Interviewer: What surface does this antibody Fv cover?

Designer: A mostly helical face of a DUF7674 domain-containing protein from Curtobacterium, mixing glutamates with nonpolar patches. Every structure and outcome here is computed, and none is measured.

Interviewer: The target reads: MTPNKWGEQFVAKHPEYKHLLDDPVNWDDNQDLMEHLFLGDIVIQISAAYRLDPTDARIQKTLDDLEIDYASGEEWLQNAIAVSFVESLGRRSPIVGLLGPELRQVAREMLHVK

The starting design reads: VH: QVQLQESGPGLVKPSETLSLTCTVSGFSVSSADFHWVRQAPGKGLEWLGVILKNGNKNYNTPFTSRLTISVDTSKNQFSLKLSSVTAADTAVYYCARSIVFALDHWGQGTLVTVSS VL: EIVLTQSPDFQSVTPKEKVTITCRASQSVHSLLHWYQQKPDQSPKLLIKHATRLDSGIPSRFSGSGSGTDFTLTINSLEAEDAATYYCQQGLSSPYTFGQGTKLEIK

Numbering is sequential along each chain. Binder residues are marked VH or VL, and the rest are the target's.

The first step is K to Y at VH position 53 with R to F at VL position 53. The lysine salt-bridges E102 and hydrogen-bonds Q105; the arginine pairs with E87, bonds to M110's backbone and touches H112. Would this variant beat the start?

Designer: Probably not; it falls far short, with no reliable pose. Losing two salt bridges is a plausible cause.

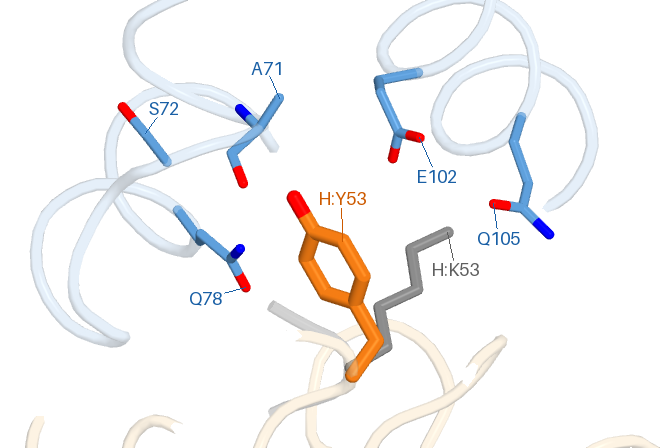
K (gray) to Y (orange) at VH position 53, overlaid on the starting pose, with target residues including E102 and Q105 in blue. In every panel, a dashed line is a polar contact in that particular model; some don't hold up in repeat predictions, and the text doesn't count them.

Interviewer: VH F101 rests against E75 and N79, and framework residue VL K49 pairs with E109. Does changing both to Y compromise modelled binding?

Designer: Yes, severely, the prediction says. No dependable pose emerges, perhaps because a charge pair is lost or an added hydroxyl fits poorly.

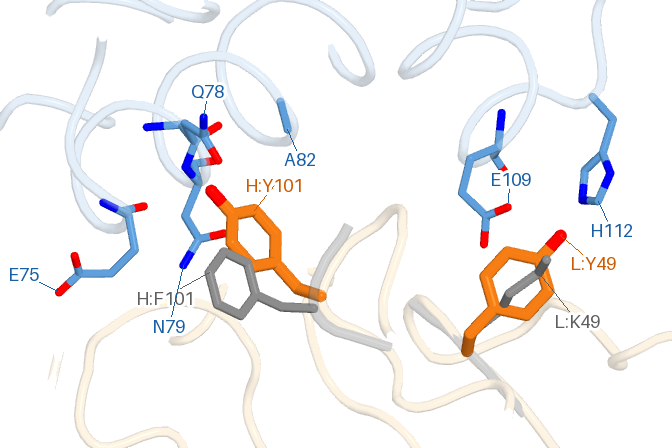
F to Y at VH position 101 and K to Y at VL position 49, overlaid near N79 and E109.

Interviewer: What's the verdict on K to E at VH position 53 with N to S at VH position 54? In CDR-H2, the lysine pairs with E102, and the asparagine hydrogen-bonds the backbone of A71 and G73.

Designer: Unfavorable: much weaker predicted binding, with no trustworthy pose. Glutamate may repel E102, and serine may be too short for those bonds.

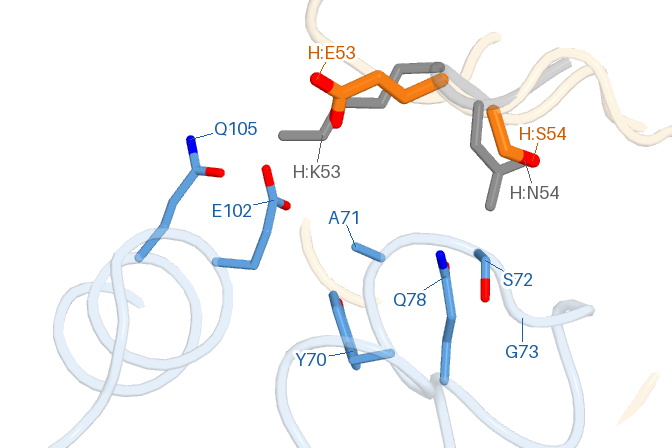
K to E at VH position 53 and N to S at 54, overlaid near A71, G73 and E102.

Interviewer: Next is S to F at VL position 31, whose CDR-L1 serine hydrogen-bonds E87. If built, would it be expected to bind better?

Designer: Probably not; it ranks far lower, and its placement is uncertain. Phenylalanine cannot make that bond and may crowd the site.

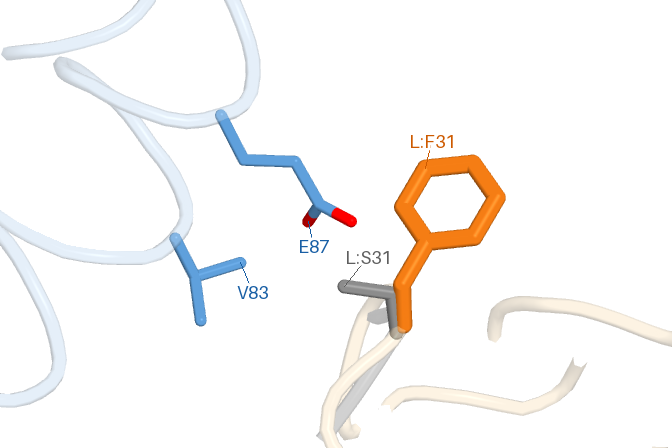
S to F at VL position 31, overlaid near V83 and E87.

Interviewer: Does Y to R at VL position 96 compromise computed binding? That CDR-L3 tyrosine lies against E75.

Designer: No, it's a large predicted improvement, and this becomes the working design. Arginine salt-bridges E75, likely suiting the acid better than a neutral ring does. Nearby, VH F101 trades contact with E75 for A82.

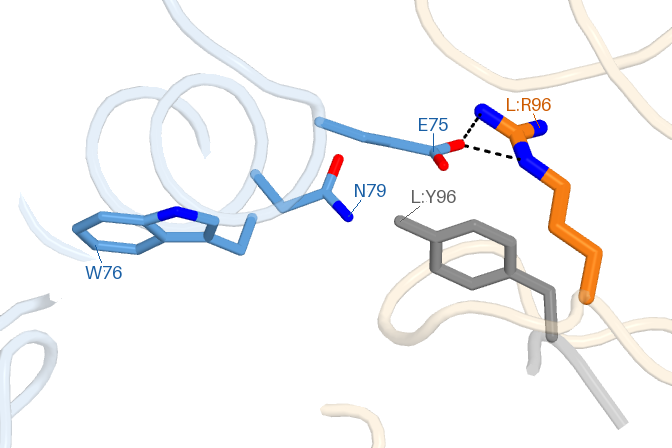
Y to R at VL position 96, with E75, W76 and N79.

Interviewer: What about N to H at VH position 54 with G to K at VL position 91? The asparagine holds A71 and G73; the CDR-L3 glycine's backbone bonds to N79.

Designer: Unfavorable: modelled binding is much weaker. Lysine adds bonds to E75 and N79, but histidine merely leans on A71 and S72, and VH N56 loses its bond to G73. Those losses may outweigh the gains.

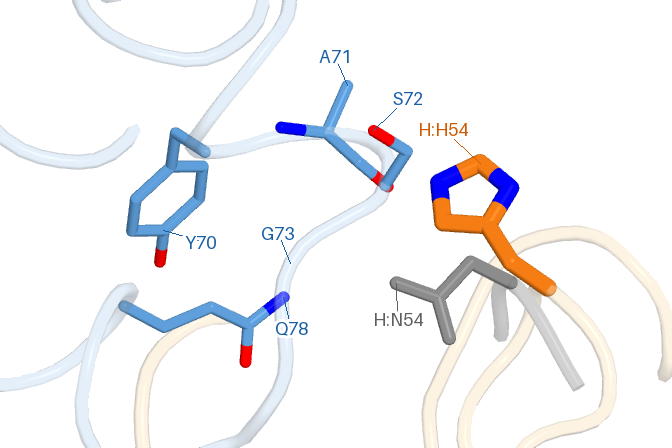
N to H at VH position 54, with A71, S72 and G73.

Interviewer: From those same contacts, take N to T at VH position 54 and G to S at VL position 91. Would that beat the working design?

Designer: Probably not, by a wide margin. Serine keeps the N79 backbone bond, but threonine only grazes A71 and S72, while VH N56 and VH N58 lose hydrogen bonds. CDR-H2 seems to loosen.

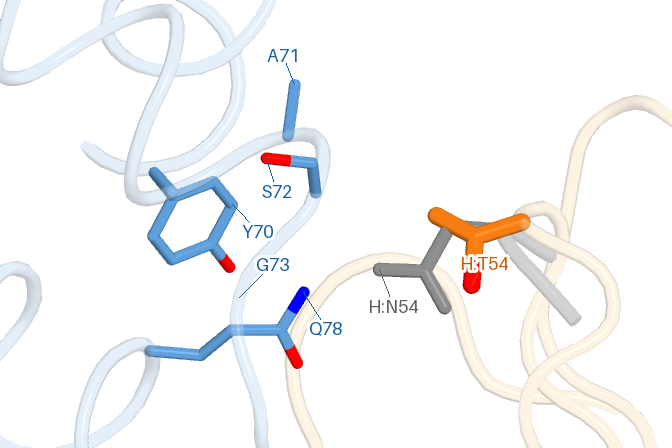
N to T at VH position 54, with A71, S72 and G73.

Interviewer: Does N to I at VH position 54 alone, replacing the partner of A71 and G73, compromise expected binding?

Designer: Yes, the predicted loss is large, leaving no credible pose. Isoleucine is similar in size but nonpolar, which suggests the amide's hydrogen bonds matter.

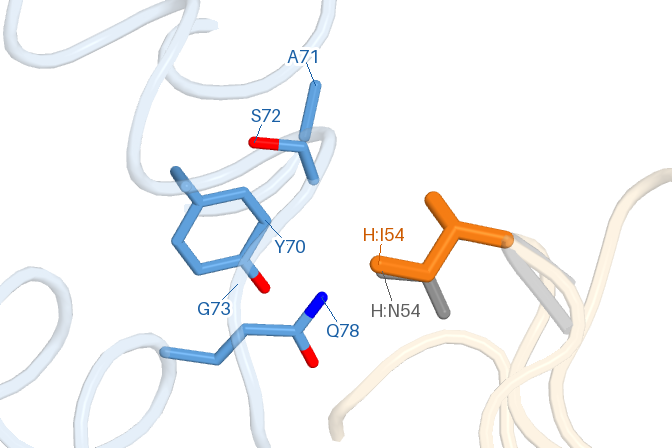
N to I at VH position 54, overlaid near A71 and G73.

Interviewer: What's the verdict on N to T at VH position 54 with L to F at VL position 92? The asparagine bonds to A71 and G73, the leucine's backbone to N79.

Designer: Unfavorable: far weaker computed binding. Phenylalanine reaches H36 and threonine touches S72, but that apparently cannot replace the asparagine's bonds. VL G91 also loses its bond to N79.

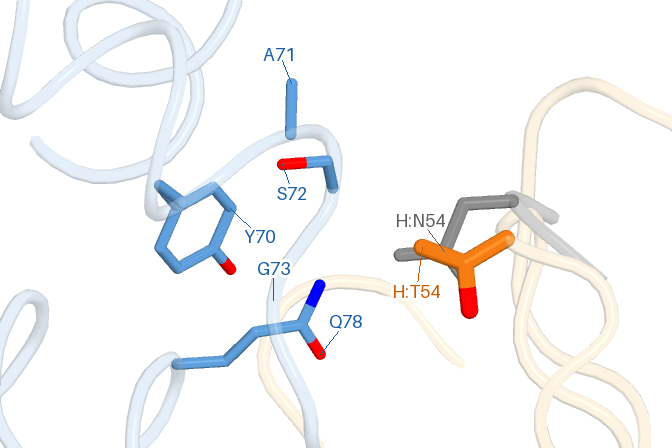
N to T at VH position 54, beside A71, S72 and G73.

Interviewer: Now V to S at VH position 100 with K to H at VL position 49. The CDR-H3 valine nestles among Q105, V106, E109 and M110; the lysine pairs with E109. Is this variant predicted to bind better?

Designer: No; it falls far behind, without a reliable pose. Serine offers less nonpolar surface and histidine is mostly uncharged, so either could be responsible.

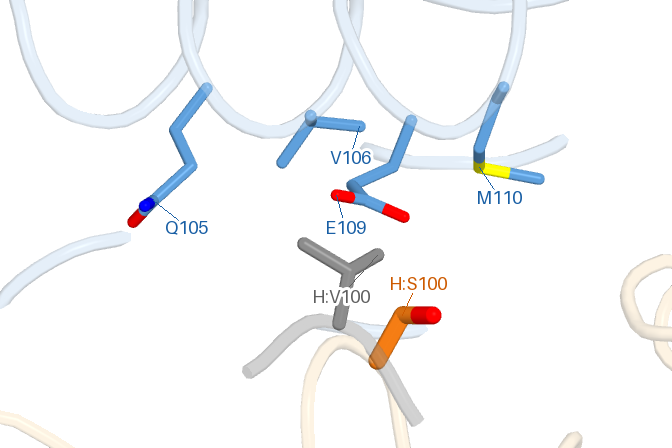
V to S at VH position 100, overlaid near Q105, V106, E109 and M110.

Interviewer: Does H to Y at VL position 30 with G to S at VL position 91 compromise modelled binding? The histidine touches H36 and V83; the glycine's backbone bonds to N79.

Designer: No, predicted binding improves, and both substitutions join the working design. The new residues keep the same partners, so the contacts don't explain the gain.

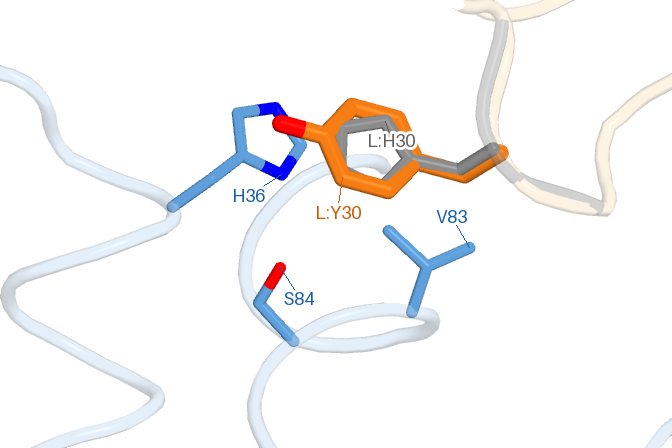
H to Y at VL position 30, with H36, V83 and S84.

Interviewer: On that background, how does N to T at VH position 54 fare alone? The asparagine still holds A71 and G73.

Designer: Unfavorably: expected binding drops sharply. Threonine just brushes A71, VH N56 loses its bond to G73, and VH N58 its bond to E75. This substitution could therefore account for both earlier setbacks that include it.

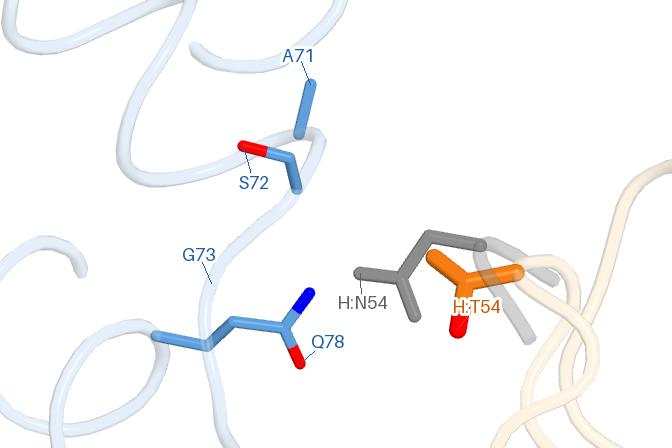
N to T at VH position 54, with A71, G73 and Q78.

Interviewer: Consider V to L at VH position 50 with S to H at VL position 91. The valine scarcely reaches E75; the serine's backbone bonds to N79. Would this beat the working design?

Designer: Most likely, yes, and both are kept. Histidine retains that bond and adds another to N79, while leucine still only skims E75. VH L52 gains contact with E74, though VH N58 loses its E75 bond. The extra N79 bond may help, but neither substitution is assessed alone.

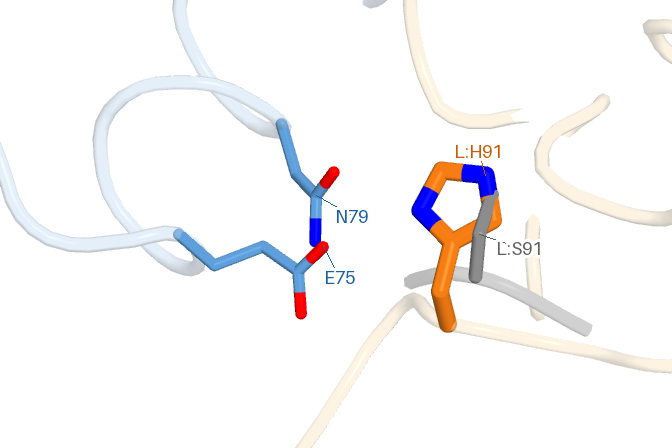
S to H at VL position 91, with E75 and N79.

Interviewer: Does F to Y at VH position 101 with R to K at VL position 96 compromise computed binding? The phenylalanine now sits against Y70, Q78, N79 and A82; the arginine pairs with E75.

Designer: Yes, greatly, in the prediction. Lysine keeps the salt bridge, and tyrosine hydrogen-bonds Q78 and N79 but leaves Y70, while CDR-H2 loses contacts with S72 and E74. Burying a hydroxyl may be costly, though with bonds gained too, the cause is unclear.

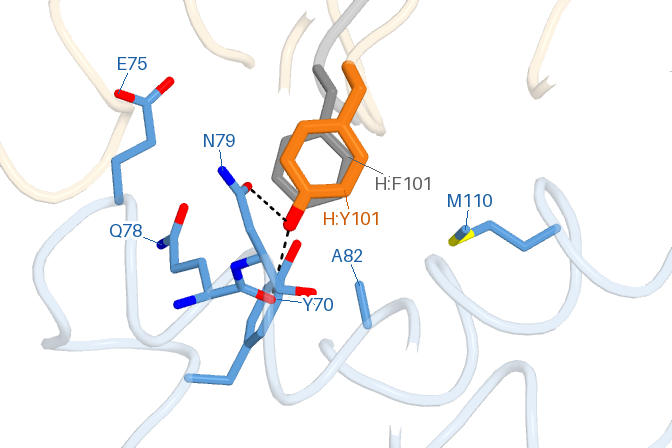
F to Y at VH position 101, with Y70, Q78, N79 and A82.

Interviewer: What's the verdict on N to Y at VH position 54 with L to I at VL position 32? The asparagine engages A71 through G73; the leucine touches N79 and V83.

Designer: Unfavorable: much weaker predicted binding and no dependable pose. Tyrosine may be too bulky for the asparagine's place, and isoleucine's branching could disturb packing.

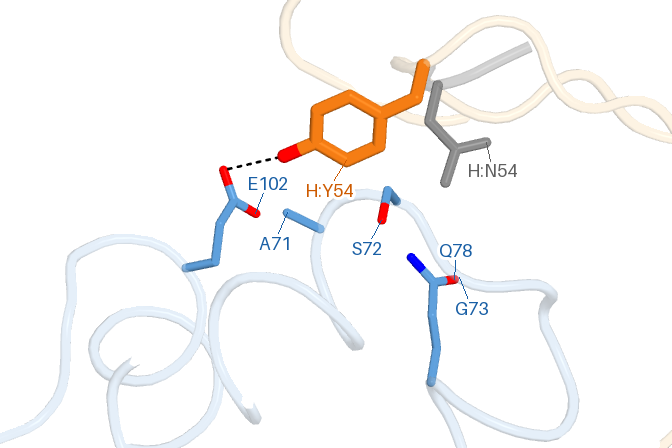
N to Y at VH position 54, overlaid near A71, S72 and G73.

Interviewer: Which design comes out best?

Designer: The one carrying VH L50, VL Y30, VL H91 and VL R96. It has a confidently modelled interface and is predicted to bind far better than the start: VH: QVQLQESGPGLVKPSETLSLTCTVSGFSVSSADFHWVRQAPGKGLEWLGLILKNGNKNYNTPFTSRLTISVDTSKNQFSLKLSSVTAADTAVYYCARSIVFALDHWGQGTLVTVSS VL: EIVLTQSPDFQSVTPKEKVTITCRASQSVYSLLHWYQQKPDQSPKLLIKHATRLDSGIPSRFSGSGSGTDFTLTINSLEAEDAATYYCQQHLSSPRTFGQGTKLEIK

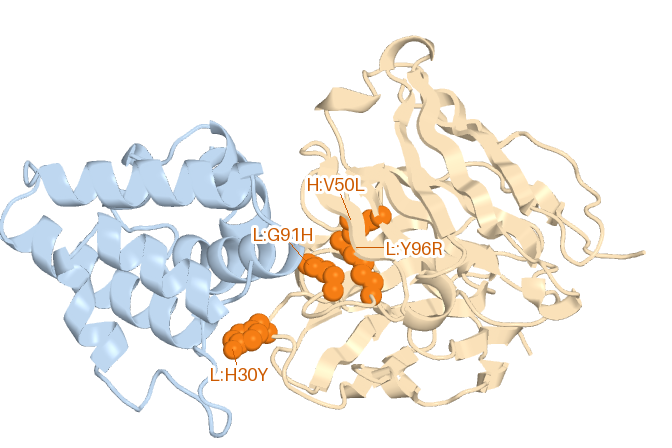
The final complex, with the target pale blue, the binder pale orange and changed side chains as orange spheres.

Interviewer: So what does this target want?

Designer: The predictions most clearly favor arginine at VL 96, facing E75, and asparagine at VH 54, bonding to the backbone of A71 and G73. A single substitution also supports small, polar serine over phenylalanine at VL 31, beside E87.

Paired substitutions suggest, less firmly, lysines at VH 53 and VL 49 for E102 and E109, nonpolar VH V100 and VH F101 against the helices, tyrosine at VL 30 over H36 and V83, and histidine at VL 91 bonding to N79. The predictions favor keeping the positive charges that face glutamates, and above all avoiding swaps of small hydrogen-bonding side chains for ones that merely touch the target.